# Fitting a minibinder to ribosomal protein L7A

How does a small protein grip a surface where positive charge, exposed backbone and greasy side chains lie side by side? That is the problem at this site on large subunit ribosomal protein L7A from *Negativicoccus succinicivorans*. Its nonpolar groups can simply be covered, but each polar group taken out of water needs a new partner.

The target sequence: MSLEELAQQPFAVGAKEAGRAVRDGRAKEVWLARDAQERITQPLLLLCQEQGVPVVATYSRAELGEACKLPVKAAAVAVLCS

Our starting binder, 81 residues long: SPSIPEYVKMIEGEFEKYADIIKEQGEEIEQSLKNVMKFAIKKIKKEYGISDGVGKQLEKLMAPIIKEYAARFSAERAANQ

Structure prediction before any mutation:
Amino acid sequence: MSLEELAQQPFAVGAKEAGRAVRDGRAKEVWLARDAQERITQPLLLLCQEQGVPVVATYSRAELGEACKLPVKAAAVAVLCS
Amino acid sequence: SPSIPEYVKMIEGEFEKYADIIKEQGEEIEQSLKNVMKFAIKKIKKEYGISDGVGKQLEKLMAPIIKEYAARFSAERAANQ
Repeated sequence: MSLEELAQQPFAVGAKEAGRAVRDGRAKEVWLARDAQERITQPLLLLCQEQGVPVVATYSRAELGEACKLPVKAAAVAVLCS
Repeated sequence: SPSIPEYVKMIEGEFEKYADIIKEQGEEIEQSLKNVMKFAIKKIKKEYGISDGVGKQLEKLMAPIIKEYAARFSAERAANQ
């Protein structure tokens, strides 16, 4: 899935909200920024592995923020179930 | 039509809306608050039709408020580590 396709999905942005979505079973996949600090992304990665949620980690914080049309960079984005 | 203090509260509301993402920025927290402020002022201009002059007035009023939010969010980020 491309960044443009991500922008067309329902999503939760930020590591905290993405983690909440994964715990609640609302996330069908999670995008982690490759340049985000591990202390922010590692807990979310482990949670995704525990819950069987796929992870994409090929894009930067800036690219994720821009795709979500945010005025800030984003360390993580969860793509939400319909 | 909203008053200037009401616009300031709308901008502060945007800071609260993005608070968790802003705190993730670390050393860039203050710059992120400035970016969110400009984003919020752009939305206010679109919705309420305020002049560029009022927009600049809002930026000036928000400068000390941004400093306060930057200190608060930096402290909250440090407390959560």

Every structure and outcome here is a model's prediction, and none comes from an experiment.

The target offers backbone around Ala15, nonpolar surface at Val13, Leu70, Pro71 and Val72, and positive charge at Lys16, Arg39, Arg61 and Lys73. The binder meets these with three helices and the loop after the first. Each variant is made from the running best, initially the starting binder, and a mutation is carried forward only if it improves the prediction.

## The acids of the first helix and loop

Is the effect of binder Glu24 to Trp on affinity positive, negative, or null? Negative, the prediction says. At the end of the first helix, Glu24 hydrogen bonds to the backbone of target Ala15. The tryptophan variant cannot be placed reliably on the target, so we can only infer that its ring is a poor substitute in that bond.

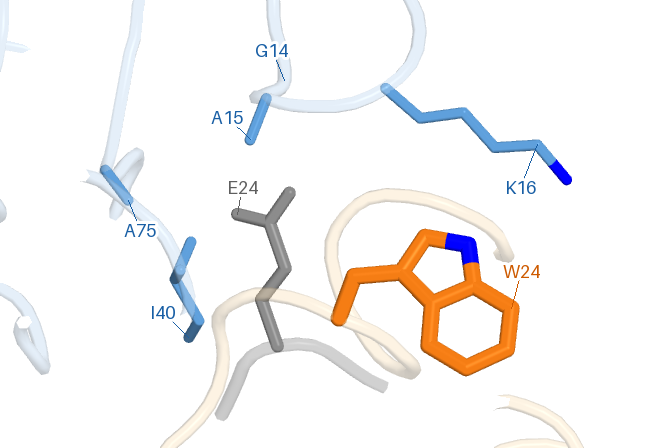
Glu24 to Trp, with the old side chain gray, the new one orange, and target residues including Ala15 and Ile40 blue. In every panel, a dashed line is a polar contact in that particular model; the discussion ignores those that don't recur across predictions.

Would binder Glu24 to Gln be expected to raise or lower binding? Lower it, most likely. Glutamine has nearly the same shape, yet the bond to target Ala15 gives way to an uncertain docking. In the starting arrangement, a charged carboxylate is plausibly a better acceptor for backbone NH groups than a neutral amide.

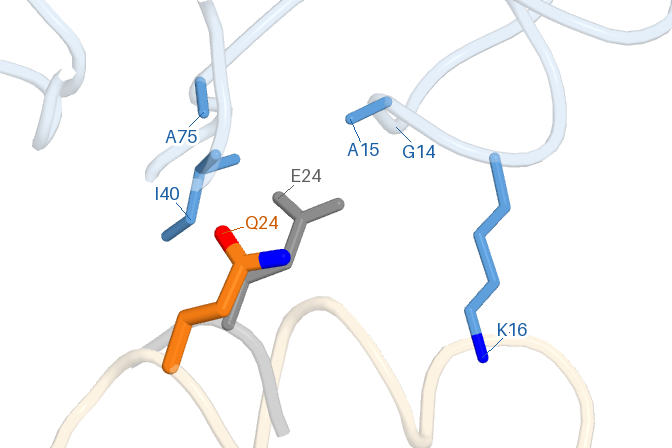
Glu24 to Gln beside target Gly14, Ala15 and Lys16.

Does Glu28 to Gln, in the binder's loop, cost us anything? Yes, predicted binding drops. Glu28 forms salt bridges with target Arg61 and Lys73, which glutamine cannot do, and no dependable complex emerges. This basic pair seems to favor having an acid within reach.

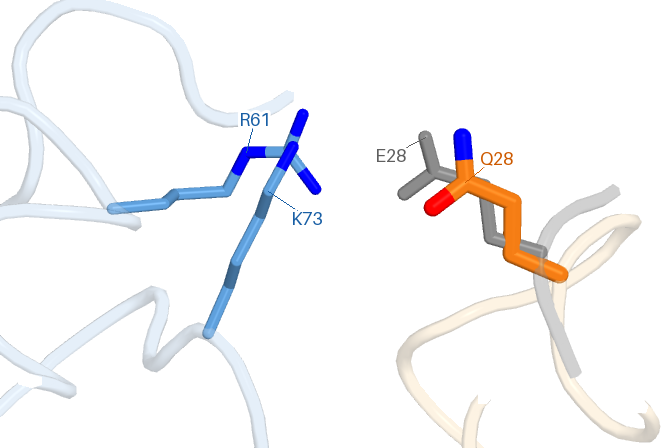
Glu28 to Gln with target Arg61 and Lys73.

With Asp20 to Glu in the binder's first helix, is binding tightened or loosened? Seemingly neither, as modelled. The longer acid keeps the salt bridge to target Lys16, adds packing against it, and no longer sits close to the negative target Glu17. Binder Arg77 also gains a hydrogen bond to target Gln37. The unchanged charge pair may be what matters, and Asp20 stays.

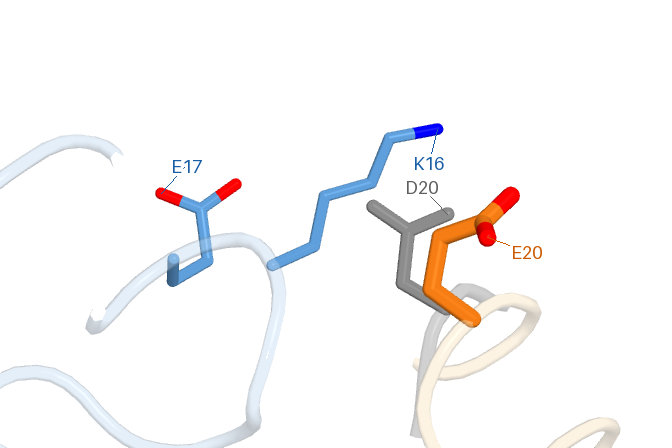
Asp20 to Glu near target Lys16 and Glu17.

## Around target Pro71 and Val72

How does the Phe39 to Ile variant bind compared with the running best? It is predicted to bind about as well. From the binder's second helix, either side chain rests against target Pro71, suggesting that this contact does not require an aromatic ring.

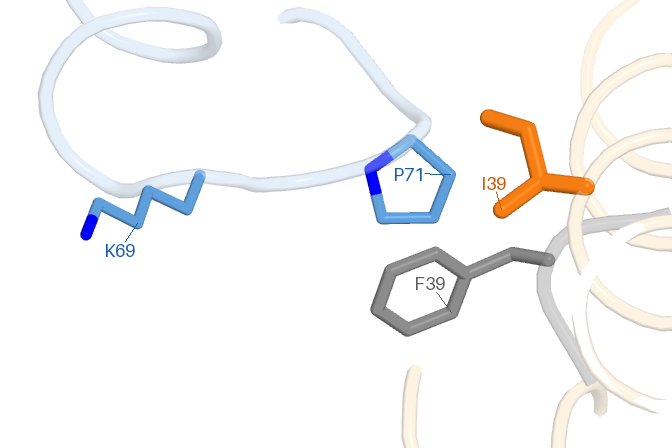
Phe39 to Ile with target Lys69 and Pro71.

Is binding preserved, improved, or reduced following binder Phe39 to Tyr? Preserved, by prediction. The ring still lies against target Pro71. Hydrogen bonds appear elsewhere, from binder Gln25 to target Arg61 and binder Arg77 to target Gln37, but bring no evident benefit. We keep Phe39.

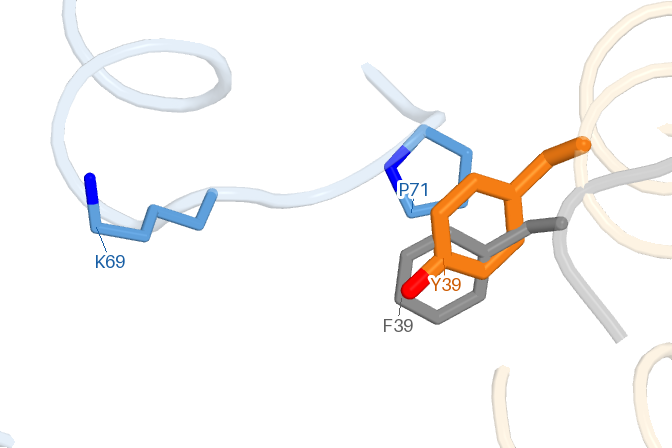
Phe39 to Tyr beside target Lys69 and Pro71.

Is the effect of Ile22 to Leu, in the binder's first helix, positive, negative, or null? Null, for computed affinity. Both isomers only graze target Val72, so moving the branch of the side chain presumably changes little that the target can feel.

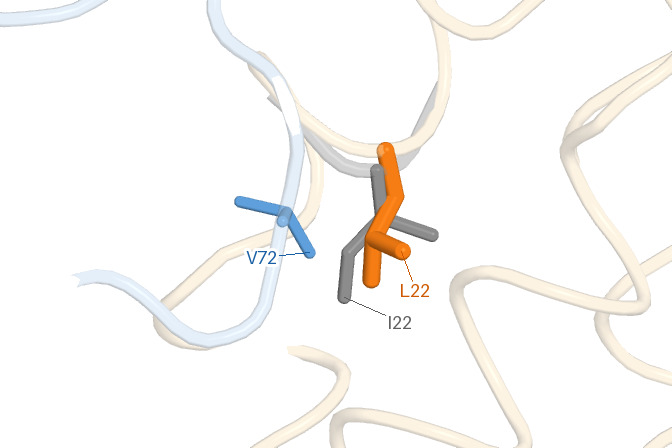
Ile22 to Leu near target Val72.

## The backbone at target Ala15

Should we expect binder Glu24 to Leu to raise or lower binding? Lower it sharply, according to the prediction. Leucine's side chain cannot replace the hydrogen bond to target Ala15, and the variant finds no convincing position. Covering polar backbone without offering it a partner is a likely cost.

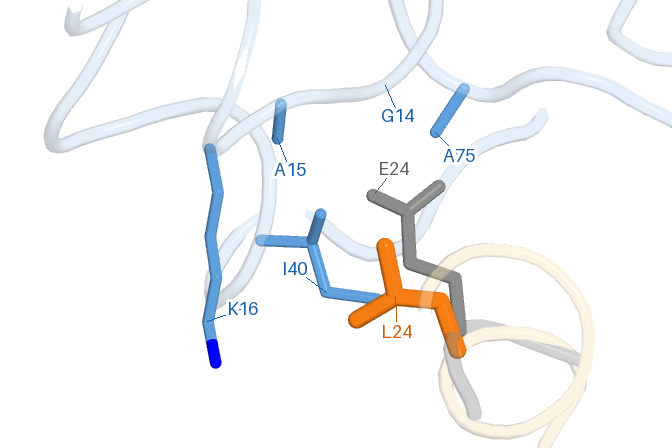
Glu24 to Leu with target Ala15, Ile40 and Ala75.

Does binder Glu24 to Tyr cost us any binding? No appreciable cost; predicted binding holds. The bond to target Ala15 goes, tyrosine merely brushes target Ile40, and the binder shifts. Its Gln25 leaves the backbone of target Lys73 for that of Ala75, and packs there too. Binder Tyr18 gains contact with target Val72, while binder Glu28 loses its bridge to target Lys73.

The new contacts may offset the losses, which would make this a different fit of similar quality. They do not tell us why tyrosine finds it and tryptophan does not. Glu24 stays.

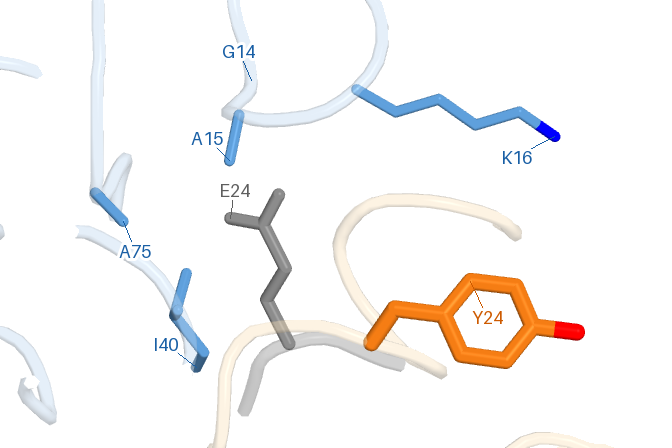
Glu24 to Tyr among target Ala15, Ile40 and Ala75.

With binder Glu24 to Ser, is binding tightened or loosened? Greatly loosened, by the look of the model. Serine can form hydrogen bonds, but is probably too short to reach target Ala15 as glutamate does. With no trustworthy structure for the variant, that remains an inference.

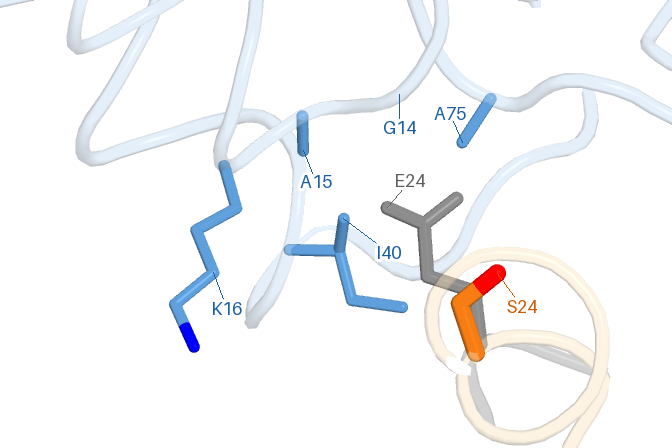
Glu24 to Ser near target Gly14, Ala15 and Lys16.

## The loop facing target Arg61 and Lys73

How does the binder's Gln25 to Asn variant compare with the running best? It is predicted to bind far more tightly. Asparagine keeps glutamine's hydrogen bond to the backbone of target Lys73, packs against that residue, and adds a hydrogen bond to target Arg61. Binder Glu24 now also bonds to the backbone of target Lys16, and binder Arg77 to target Gln37.

An amide shorter by one methylene may let the loop sit closer and seat its neighbors better. Asn25 enters the running best.

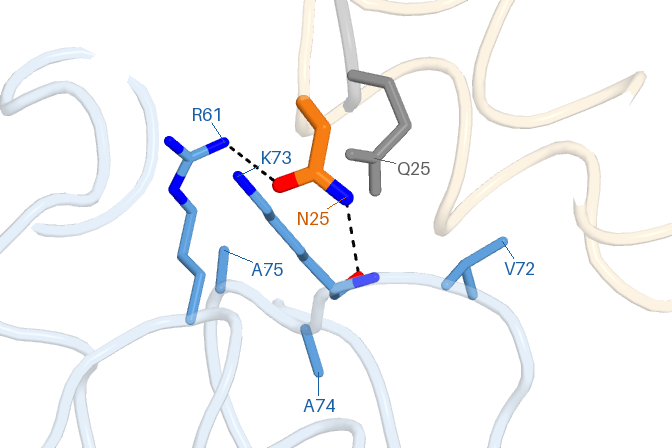
Gln25 to Asn with target Arg61, Val72 and Lys73.

Is binding preserved, improved, or reduced following binder Glu28 to Ile? Preserved, as computed. Isoleucine gives up the bridges to target Arg61 and Lys73 and makes no lasting contact, but binder Glu27 steps in, pairing with the arginine and leaning on the lysine. Binder Asn25 now bonds to that arginine through its backbone instead, and the bonds just gained by Glu24 and Arg77 disappear.

A neighboring acid can apparently cover for Glu28 here. The earlier glutamine variant lacked Asn25, so the two are not directly comparable. We retain Glu28.

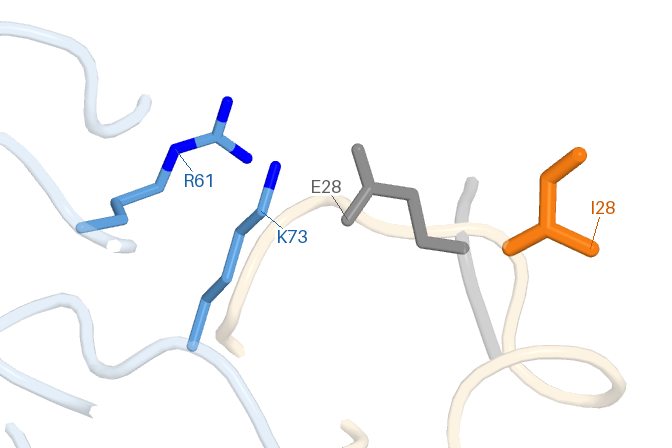
Glu28 to Ile beside target Arg61 and Lys73.

Is the effect of binder Glu27 to Asp on affinity positive, negative, or null? Positive, in the prediction. In the running best, Glu27 only skims target Gln37, whereas aspartate forms a salt bridge with target Arg61. Since the charge is the same, the gain probably comes from its placement. Asp27 is carried forward with Asn25.

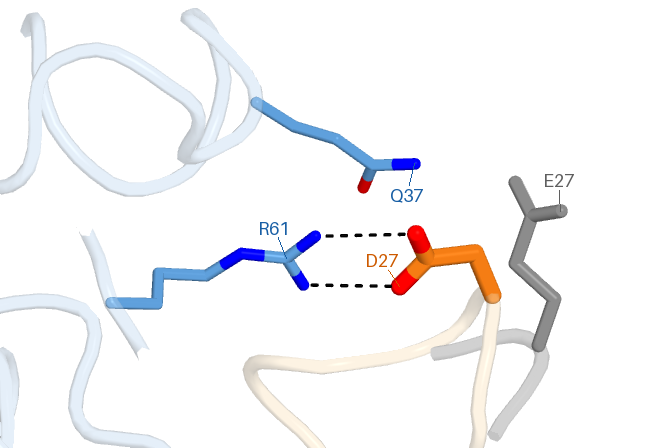
Glu27 to Asp with target Gln37 and Arg61.

## The faces of the three helices

On this new running best, would binder Phe39 to Tyr raise or lower binding? Neither; we would expect it to stay about the same. Both rings cover target Pro71, and the hydroxyl again appears to add nothing useful.

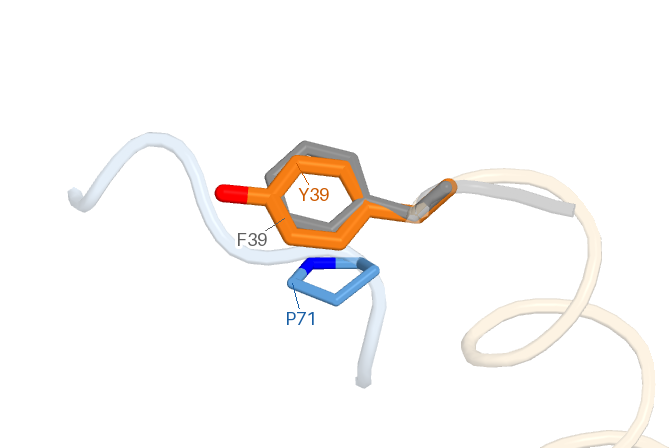
Phe39 to Tyr next to target Pro71.

Does binder Ile22 to Tyr cost us anything? Yes, a great deal of predicted binding. Where isoleucine hardly reaches target Val72, tyrosine presses against it, and binder Tyr18 joins in. However, binder Asn25 loses its hydrogen bond to target Arg61, and binder Asp20 and Glu28 lose their packing against target Lys16 and Lys73, respectively. Given that leucine is tolerated, the larger ring may be levering these polar residues out of place.

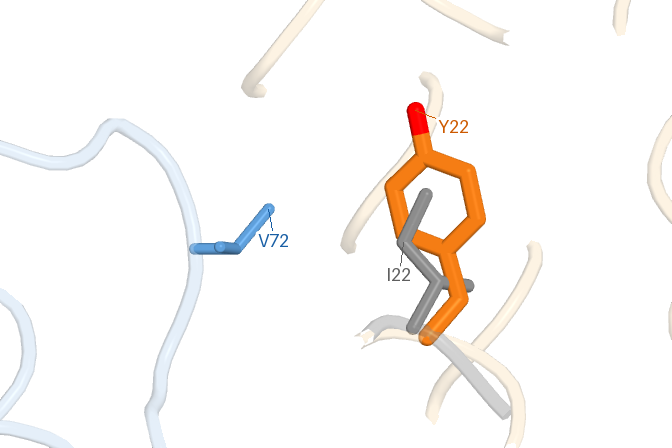
Ile22 to Tyr beside target Val72.

With binder Glu24 to Met, is binding tightened or loosened? Much loosened, the model suggests. By now Glu24 nestles against target Gly14, Ala15 and Ile40 and bonds to the backbones of Ala15 and Lys16. Methionine has similar reach but is a poor acceptor, a plausible reason why the variant has no well-defined docking.

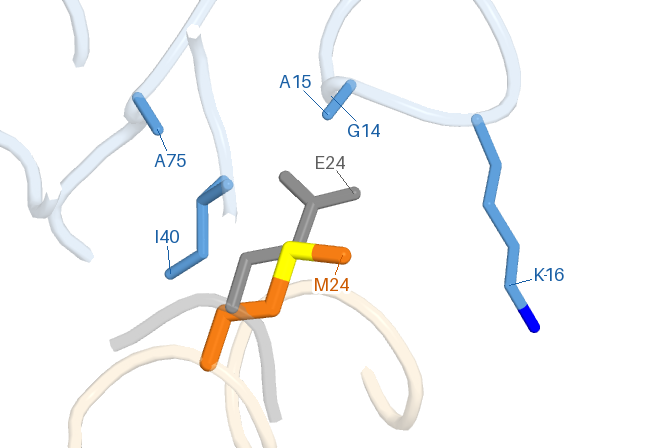
Glu24 to Met among target Gly14, Ala15, Lys16 and Ile40.

How does the Arg77 to Val variant, altered in the binder's third helix, compare with the running best? It is modelled as binding more tightly. Arg77 hydrogen bonds to target Gln37 but holds a positive charge near target Arg39. Valine gives up the bond and just grazes that arginine, which now bonds to the backbone of binder Lys23. Relief of repulsion, along with the new bond, seems to outweigh the loss. Val77 joins the running best.

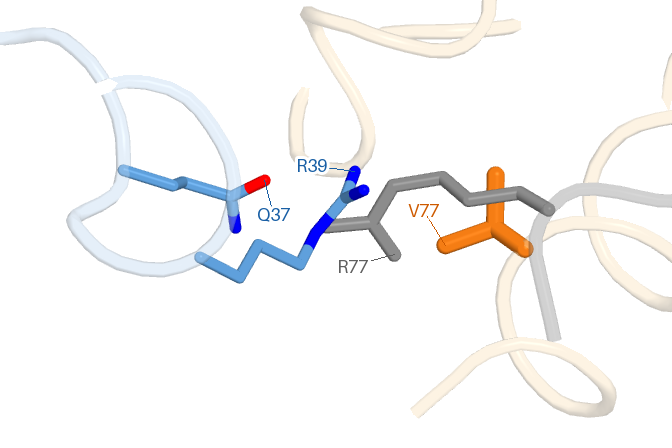
Arg77 to Val with target Gln37 and Arg39.

Is binding preserved, improved, or reduced following binder Phe39 to Trp? Preserved, in the model. The larger ring takes over the contact with target Pro71, and binder Val36 also settles against the proline. Extra coverage there apparently earns little, so Phe39 remains.

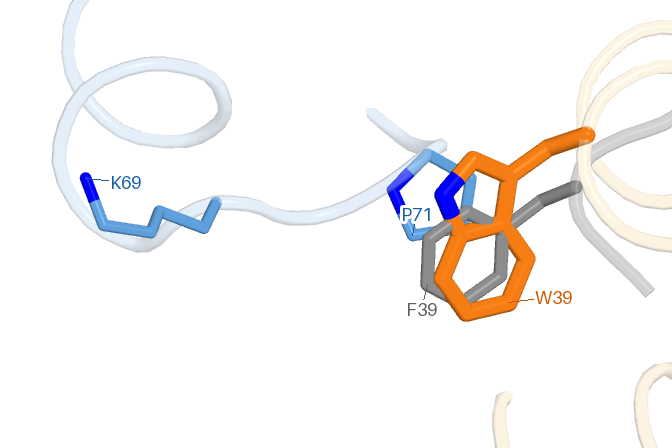
Phe39 to Trp near target Lys69 and Pro71.

Is the effect of Asn35 to Asp, in the binder's second helix, positive, negative, or null? Null, for predicted affinity. Amide and acid alike make only glancing contact with target Pro71. The added charge forms no salt bridge, which may be why it brings no gain.

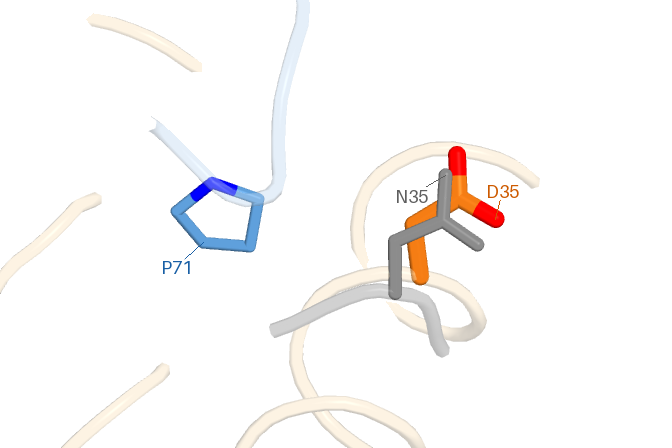
Asn35 to Asp beside target Pro71.

## The whole interface

The overall best combines Gln25 to Asn, Glu27 to Asp and Arg77 to Val. It is predicted to bind far better than the start, and its interface is modelled with confidence.

Its sequence: SPSIPEYVKMIEGEFEKYADIIKENGDEIEQSLKNVMKFAIKKIKKEYGISDGVGKQLEKLMAPIIKEYAARFSAEVAANQ

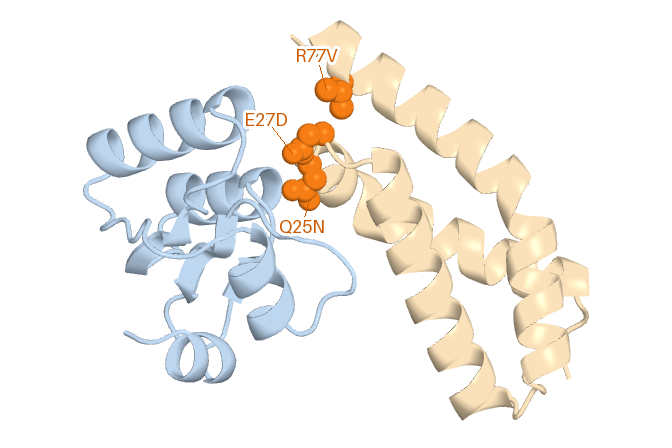
The final complex, with the target pale blue, the binder pale orange, and side chains that differ from the start as orange spheres.

What, then, does this target want? The predictions favor precisely placed polar groups. On the binder, that means glutamate at 24 for the backbone of target Ala15 and Lys16, and the short amide of asparagine at 25 for target Arg61 and the Lys73 backbone. Acids flank them: Asp27 and Glu28 serve that same basic pair, while either aspartate or glutamate at 20 suits target Lys16.

Nonpolar contacts complete the modelled interface. Binder Ile21 covers target Val13 and Val72, and binder Tyr18 meets target Pro71, though neither is varied here. Binder position 39 accepts every large hydrophobic or aromatic side chain tried.

The predictions also favor a modest aliphatic residue at binder position 22 and a neutral one, such as valine, at 77. They argue against a bulky ring at 22, positive charge beside target Arg39, and leaving target Arg61 without an acid. Above all, they favor keeping Glu24: only tyrosine matches it, and does so with the binder shifted on the target.